Engineer: A leucine on a target helix, flanked by glutamates, sits in the middle of this site. The target is a MADS-box domain-containing protein from Pleosporales, possibly just one domain of it, and the design is a 76-residue minibinder.

Target sequence: MPTCQKPQAHAQSKARRAANNNYLKLCATLYEKLGKLCLEYGAEIYFIARRNGRITGFITPDEGGEPWSPPSQQSLSKMYPPPVLKSPANCRRARHKRAKAIHRETNSQHDARETTANVSSAD

Starting binder: DEEDELDEEDADYSPEQLRMMRRNTRMLIRLLRRRHRRVNRKLPRGQRVPFPKFRRSDLRGFRQVRRFARRLRRLQ

Predicted starting complex, target first:
């Protein structure tokens, strides 16, 4: 029979499905960018991600047409020059600093900033 | 030349890896078609490059994709 719990369970299921769809959509956008790095710049990429127990990924070919495999972590730790590896803290802090600086200045010059952003198509 | 395509590459990979590589290859071909159109548009009409037929069922497709991508980079 109908239950009072269906509307709330349906809303939670809908939110979970929306989050999963957004994740897949973002993954597709990411893979497209990784593919462009491969095709336009010759980059060799091995990307995998685990979410909710599921592993998905994107692997590009090496010189011989085989799926590229990255060096082991031991090899990476010994490489010179050391690999440049970004972390969420590094990216988030740099982005956070810039966002705060832009936010402060934008509060006083919001319209001027958007006008500057449109200049590229003034032709 | 033709017979070495049957040999060894697919035997070394799990079915899940092969499915992922086929999916990746299809995506790469799709992106490559877009890039091909952009490159050809900038070329004189007599110098445009045709879009090749790609293998989609084996690792040879990866090699074809990489080779043609390199060709397009050199035309820019």
């Amino acid at each position: 029979m109908p239950t009072c719990q269906k509307p709330q369970a349906h809303a939670q299921s809908k939110a979970r499905r929306a989050a999963n769809n957004n994740y897949l959509k973002l993954c597709a956008t990411l893979y497209e960018k990784l593919g462009k790095l491969c095709l336009e710049y010759g980059a060799e990429i091995y990307f995998i991600a685990r979410r909710n127990g599921r592993i998905t990924g994107f692997i590009t070919p090496d010189e011989g047409g085989e799926p590229w495999s990255p060096p082991s972590q031991q090899s990476l730790s010994k490489m010179y020059p050391p690999p440049v590896l970004k972390s969420p803290a590094n990216c988030r802090r740099a982005r956070h600093k810039r966002a705060k600086a832009i936010h402060r200045e934008t509060n006083s010059q919001h319209d001027a900033r958007e006008t500057t952003a449109n200049v590229s198509s003034a032709d | 030349d033709e017979e070495d395509e049957l040999d060894e590459e697919d035997a070394d990979y799990s079915p899940e890896q092969l499915r992922m590589m086929r999916r990746n290859t299809r995506m790469l071909i799709r992106l490559l078609r877009r890039r091909h159109r952009r490159v050809n548009r900038k070329l004189p009409r007599g110098q445009r490059v045709p879009f090749p037929k790609f293998r989609r069922s084996d690792l040879r497709g990866f090699r074809q994709v990489r080779r043609f991508a390199r060709r397009l980079r050199r035309l820019q």

How do they meet?

Analyst: That leucine is the target's L39. The binder's second helix lies against the target helix from E32 to E40 and the strand holding F58 and I59. Its third helix reaches both L39 and the target loop from P61 to P67. Every structure and outcome here is a computed prediction, with nothing measured. Each variant is compared with the reference, the best design so far.

Engineer: What does L28->Y + R35->N do in the binder's second helix?

Analyst: It comes out far behind in the prediction. In the reference, L28 rests against the target's G35, L39 and F58, while R35 forms a salt bridge with the target's E40. The variant has no reliable docking arrangement. Tyrosine may crowd that pocket, and asparagine cannot supply the charge, but the blame cannot be divided between them.

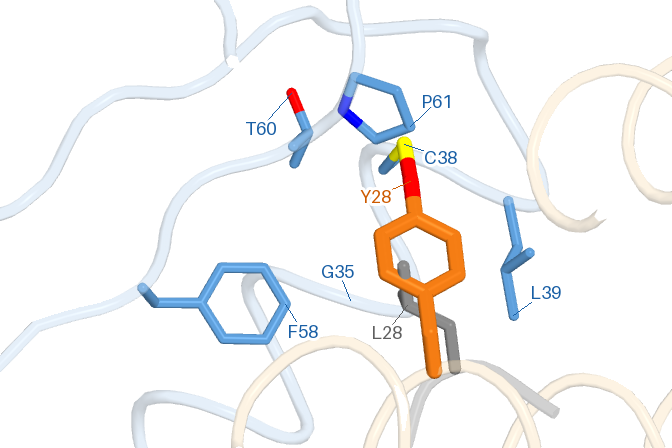
L28->Y near the target's G35, L39 and F58, with the old side chain in gray, the new one in orange and target residues in blue. Here and below, any dashes link polar atoms that lie close in one sampled model; the discussion ignores those that don't recur across predictions.

Engineer: And A69->Y, in the third helix?

Analyst: That is expected to be a weaker binder. The binder's alanine tucks its methyl group against the target's L39, and with tyrosine the complex is no longer modelled confidently. There is probably too little room for a ring.

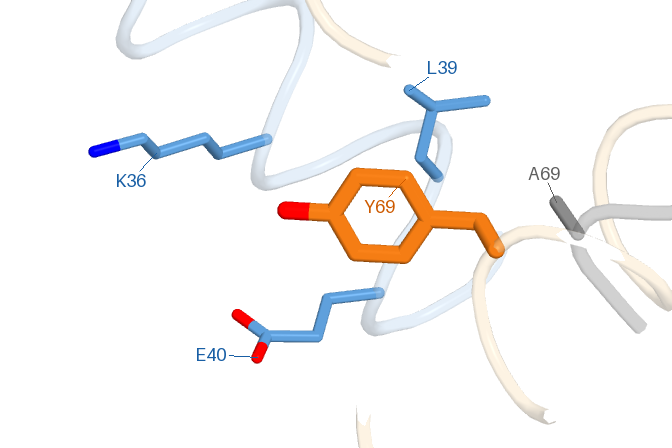
A69->Y near the target's K36, L39 and E40.

Engineer: How does N24->F fare in the second helix?

Analyst: It is computed to be strongly unfavorable. The binder's N24 touches the target's F58 and hydrogen-bonds to the backbone of its I59. Phenylalanine leaves the pose uncertain, perhaps because it puts a bulky nonpolar ring where a compact polar group meets the strand.

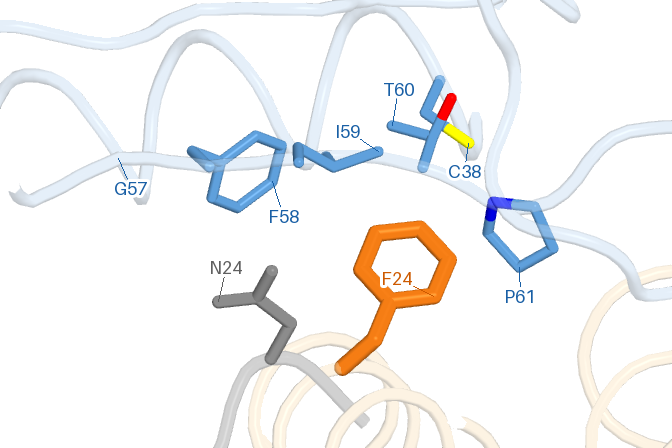
N24->F near the target's F58, I59 and P61.

Engineer: What about N24->P at the same position?

Analyst: This too falls far behind in the prediction, with no dependable pose to inspect. Proline is compact, but its side chain cannot hydrogen-bond to the target strand. It also lacks the backbone NH that a helix relies on, so it may distort this stretch of the binder.

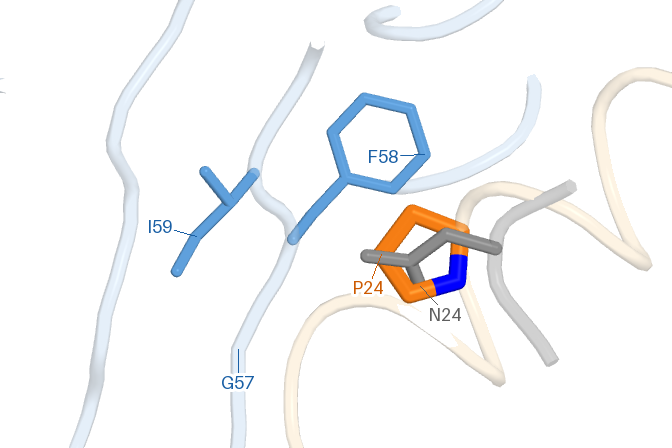
N24->P near the target's G57, F58 and I59.

Engineer: One turn earlier, what happens with M21->E?

Analyst: A weaker binder is expected. The methionine leans on the target's P67, and the glutamate variant has no convincing placement. A carboxylate is a poor partner for a proline ring, and the target's neighboring E66 might repel it too.

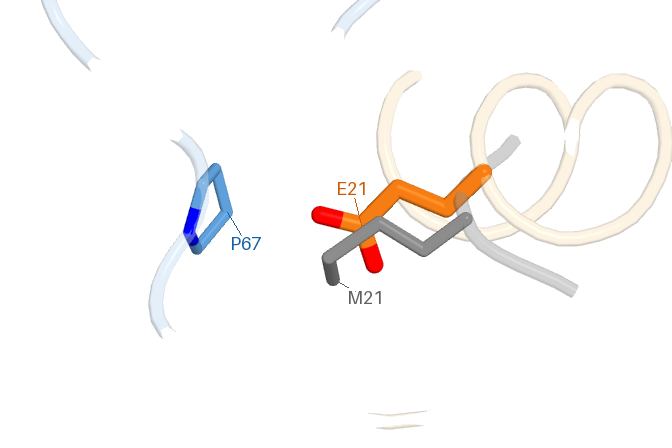
M21->E near the target's P67.

Engineer: How does N24->M + L28->F compare?

Analyst: The pair is computed to be very unfavorable, and the docking becomes uncertain. Both binder positions face the target's F58, and both receive larger side chains, while the hydrogen-bonding amide at 24 disappears. Crowding is a plausible cause, though neither substitution is isolated.

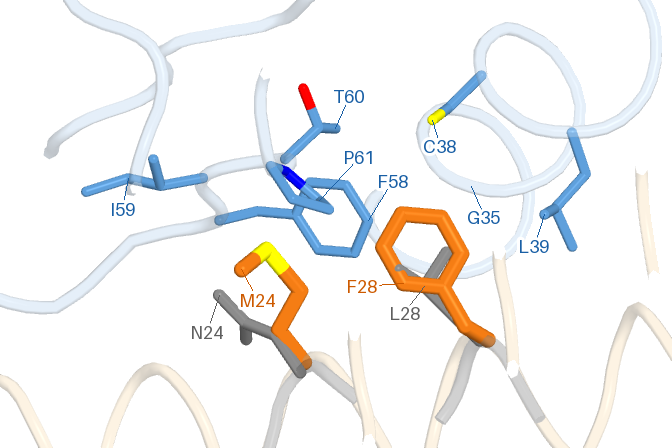
N24->M + L28->F near the target's G35, L39, F58 and I59.

Engineer: Farther along that helix, what does R38->Y do?

Analyst: It comes out about level in the prediction. The binder's R38 has a salt bridge with the target's E40, whereas tyrosine makes no lasting contact. The bridge from the binder's R66 to the target's E63 also goes. Neither seems essential here, and the starting design keeps its place as the reference.

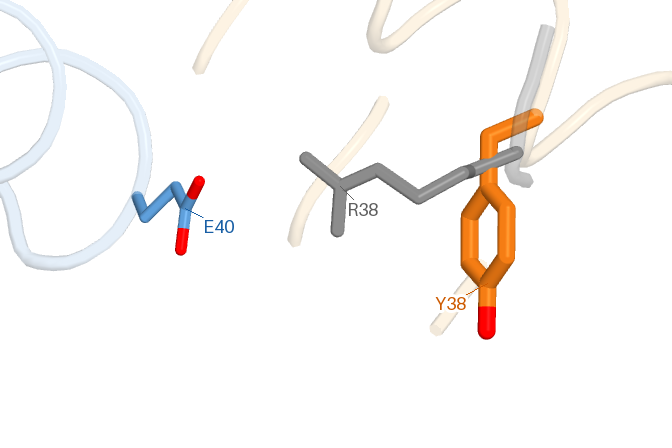
R38->Y near the target's E40.

Engineer: And L31->N?

Analyst: That variant is expected to be a much weaker binder. The binder's L31 lies across the target's E32, G35 and L39, and asparagine yields no trustworthy pose. Glycine leaves an open patch on the target helix that leucine can cover, and a shorter, polar side chain probably covers it poorly.

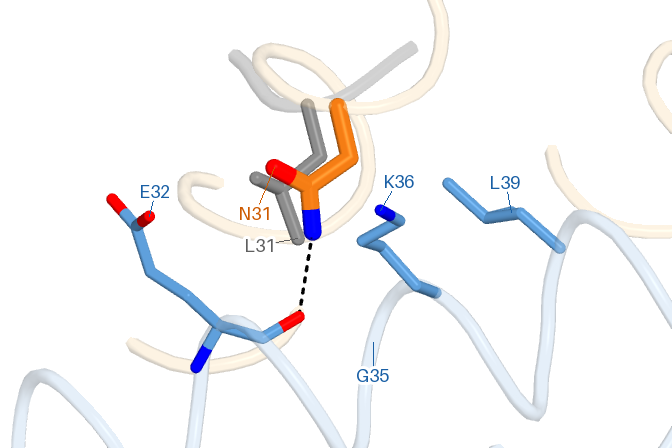
L31->N near the target's E32, G35, K36 and L39.

Engineer: What about M27->A + L59->V, in the second and third helices respectively?

Analyst: The prediction puts it far behind. The binder's M27 contacts the target's E32 and F58, and the binder's L59 contacts the target's P67. With both shortened, no clear pose emerges. Lost nonpolar packing is a likely explanation, but either substitution could account for most of it.

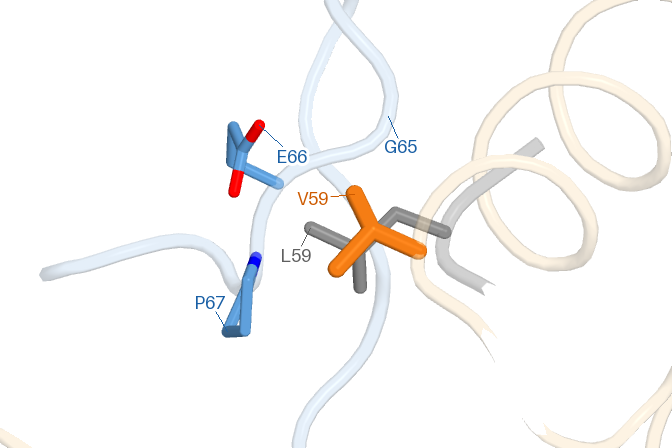
L59->V near the target's G65, E66 and P67.

Engineer: How does R66->H do in the third helix?

Analyst: It comes out ahead in the prediction and becomes the reference. The binder's arginine forms salt bridges with the target's E44 and E63, and hydrogen bonds to the backbone of P61 and D62. Histidine gives up the bridges, lies against the target's P61, E63 and G65, and bonds to the backbone of D62 and E63.

Elsewhere, the binder's R35 gains contact with the target's L39, its F62 reaches the target's T60, and its R73 bonds to the backbone of the target's C38. The shorter side chain may let the helices settle better, outweighing the lost charge pairing.

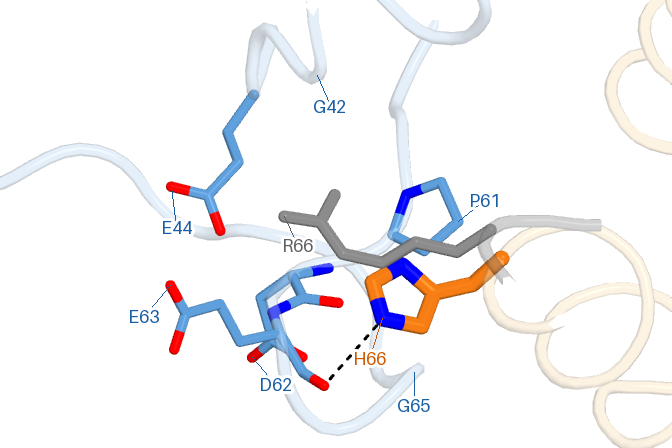
R66->H near the target's E44, P61, D62, E63 and G65.

Engineer: With H66 in place, what does F62->R do?

Analyst: This is expected to be a stronger binder, so R62 is carried forward too. The phenylalanine rests on the target's T60, P61 and P67. Arginine keeps the P61 contact and adds both packing and a backbone hydrogen bond at the target's G65. A flexible hydrogen-bond donor appears to suit this loop.

The surrounding contacts shift as well. The binder's L28, L59 and R63 gain packing on the target's P61, G65 and G64, respectively. The binder's R35 leaves the target's L39, its H66 leaves P61, and its R63 loses a salt bridge to the target's E66.

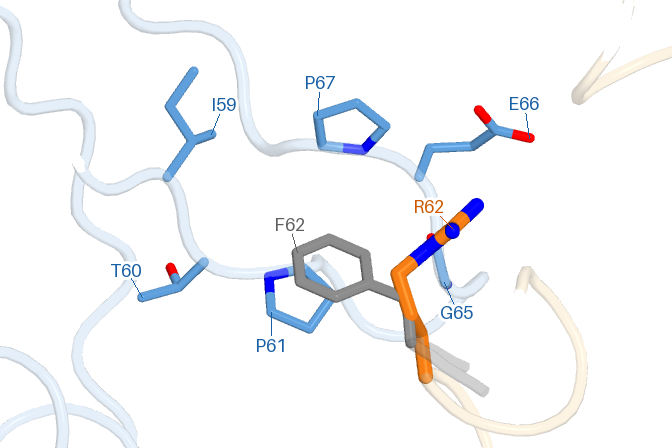
F62->R near the target's T60, P61, G65 and P67.

Engineer: Back in the second helix, how about L32->F?

Analyst: The computed effect is heavily unfavorable. The binder's L32 sits against the target's L39, and phenylalanine leaves the complex without a reliable arrangement. Both side chains are hydrophobic, so the trouble is probably the size and rigid shape of the ring.

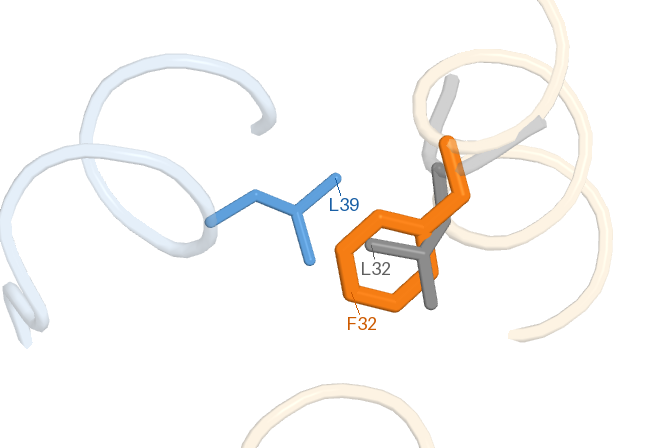
L32->F near the target's L39.

Engineer: What comes of Y13->K + L28->M, in a loop and the second helix?

Analyst: It comes out behind in the prediction. At binder position 13, a hydrogen bond to the target's E66 becomes a salt bridge, and contact with P67 remains. At position 28, methionine keeps the target's L39, F58 and P61 but trades G35 for C38. The binder's L31 also gains contact with the target's K36. These contacts do not explain the setback, and it cannot be assigned to either substitution alone.

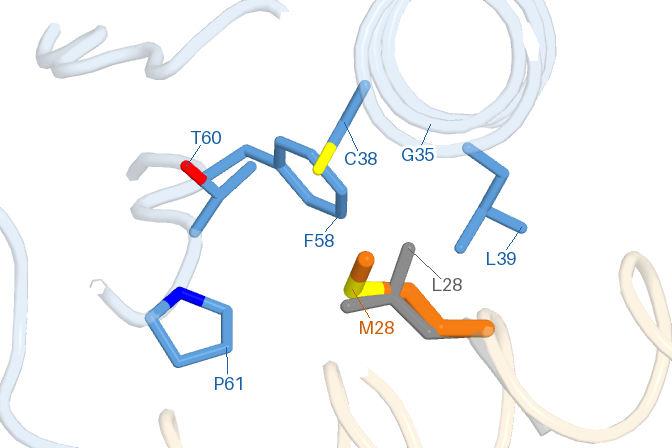
L28->M near the target's G35, C38, L39, F58 and P61.

Engineer: And D12->G, in the first helix?

Analyst: It is computed to be roughly neutral, and the reference keeps D12. Neither aspartate nor glycine has a persistent contact with the target. The binder's R73 picks up a contact with the target's G42, with no evident benefit.

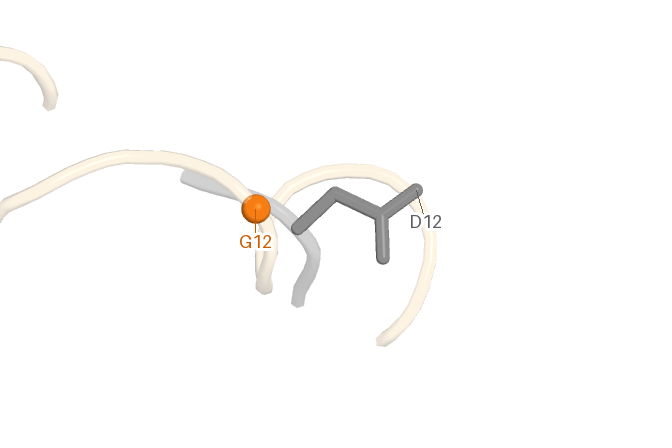
D12->G, with no target residue close enough to be drawn.

Engineer: What does R35->Y do?

Analyst: The substitution is computed to be favorable and joins the reference. By this stage, the binder's R35 only rests against the target's E40, without its original salt bridge. Tyrosine covers both E40 and L39, and the binder's R73 gains contact with the target's G42. The ring probably extends the nonpolar cover over L39 at a position with room for it.

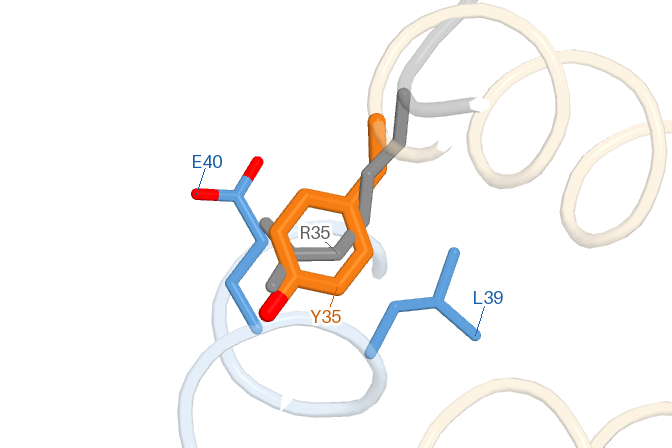
R35->Y near the target's L39 and E40.

Engineer: How about P50->K + D58->V, in a loop and the third helix?

Analyst: This variant comes out ahead in the prediction, and both substitutions are kept. Neither binder position holds a contact with the target before or after, so the interface offers no explanation. The pair makes the binder more positive opposite an acidic site and could alter its fold, but those are guesses, and neither substitution can take sole credit.

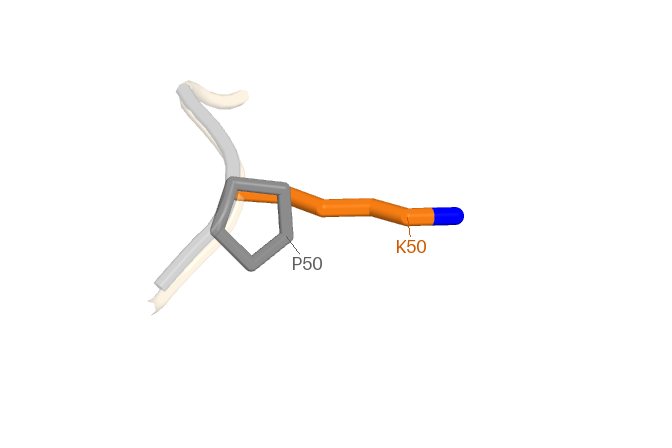
P50->K, with no target residue close enough to be drawn.

Engineer: And N24->T on that background?

Analyst: Predicted binding is essentially unchanged, so the reference keeps asparagine. The binder's N24 now only grazes the target's F58 and I59, while threonine rests against F58. A small polar side chain seems acceptable here. Phenylalanine, proline and methionine appear only on the starting background, so the comparison with them is imperfect.

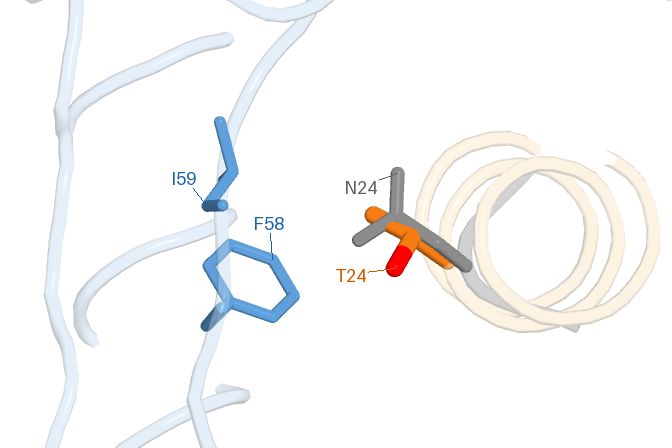
N24->T near the target's F58 and I59.

Engineer: Which design is best overall?

Analyst: The one carrying R35->Y + P50->K + D58->V + F62->R + R66->H. It is expected to be a much stronger binder than the starting design, and its interface is modelled with confidence.

Final binder: DEEDELDEEDADYSPEQLRMMRRNTRMLIRLLRRYHRRVNRKLPRGQRVKFPKFRRSVLRGRRQVHRFARRLRRLQ

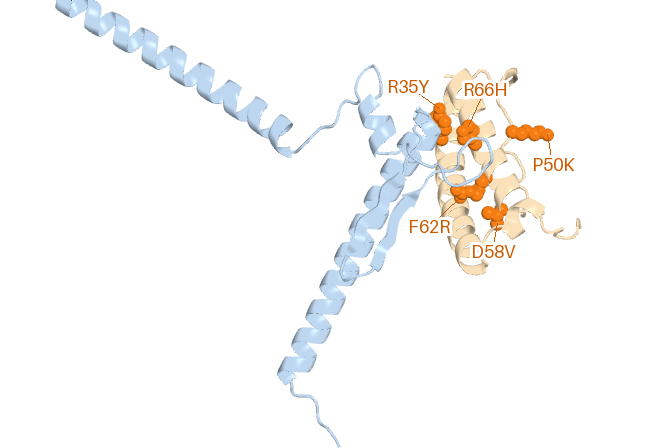
The whole final complex, with the target in pale blue, the binder in pale orange and the side chains that differ from the start as orange spheres.

Engineer: So what does this target want from a binder?

Analyst: The predictions favor a close-fitting nonpolar surface around the target's G35 and L39. The binder supplies it with leucines at 28, 31 and 32, alanine at 69 and tyrosine at 35. They also favor keeping M21 against the target's P67. The binder's Y13, M27 and L59 remain in contact, though their individual importance is unresolved.

Along the target loop from P61 to G65, the predictions favor arginine at binder position 62, which bonds to the backbone, and the more compact histidine at 66. The binder's R63 and R73 add backbone hydrogen bonds, and its R70 pairs with the target's E63. Salt bridges alone are a poor guide, since the one from the binder's R38 appears dispensable.

The predictions argue against aromatic rings at binder positions 24, 32 and 69, proline at 24, glutamate at 21 and asparagine at 31. Replacing L28 also looks risky, although every such variant carries another substitution.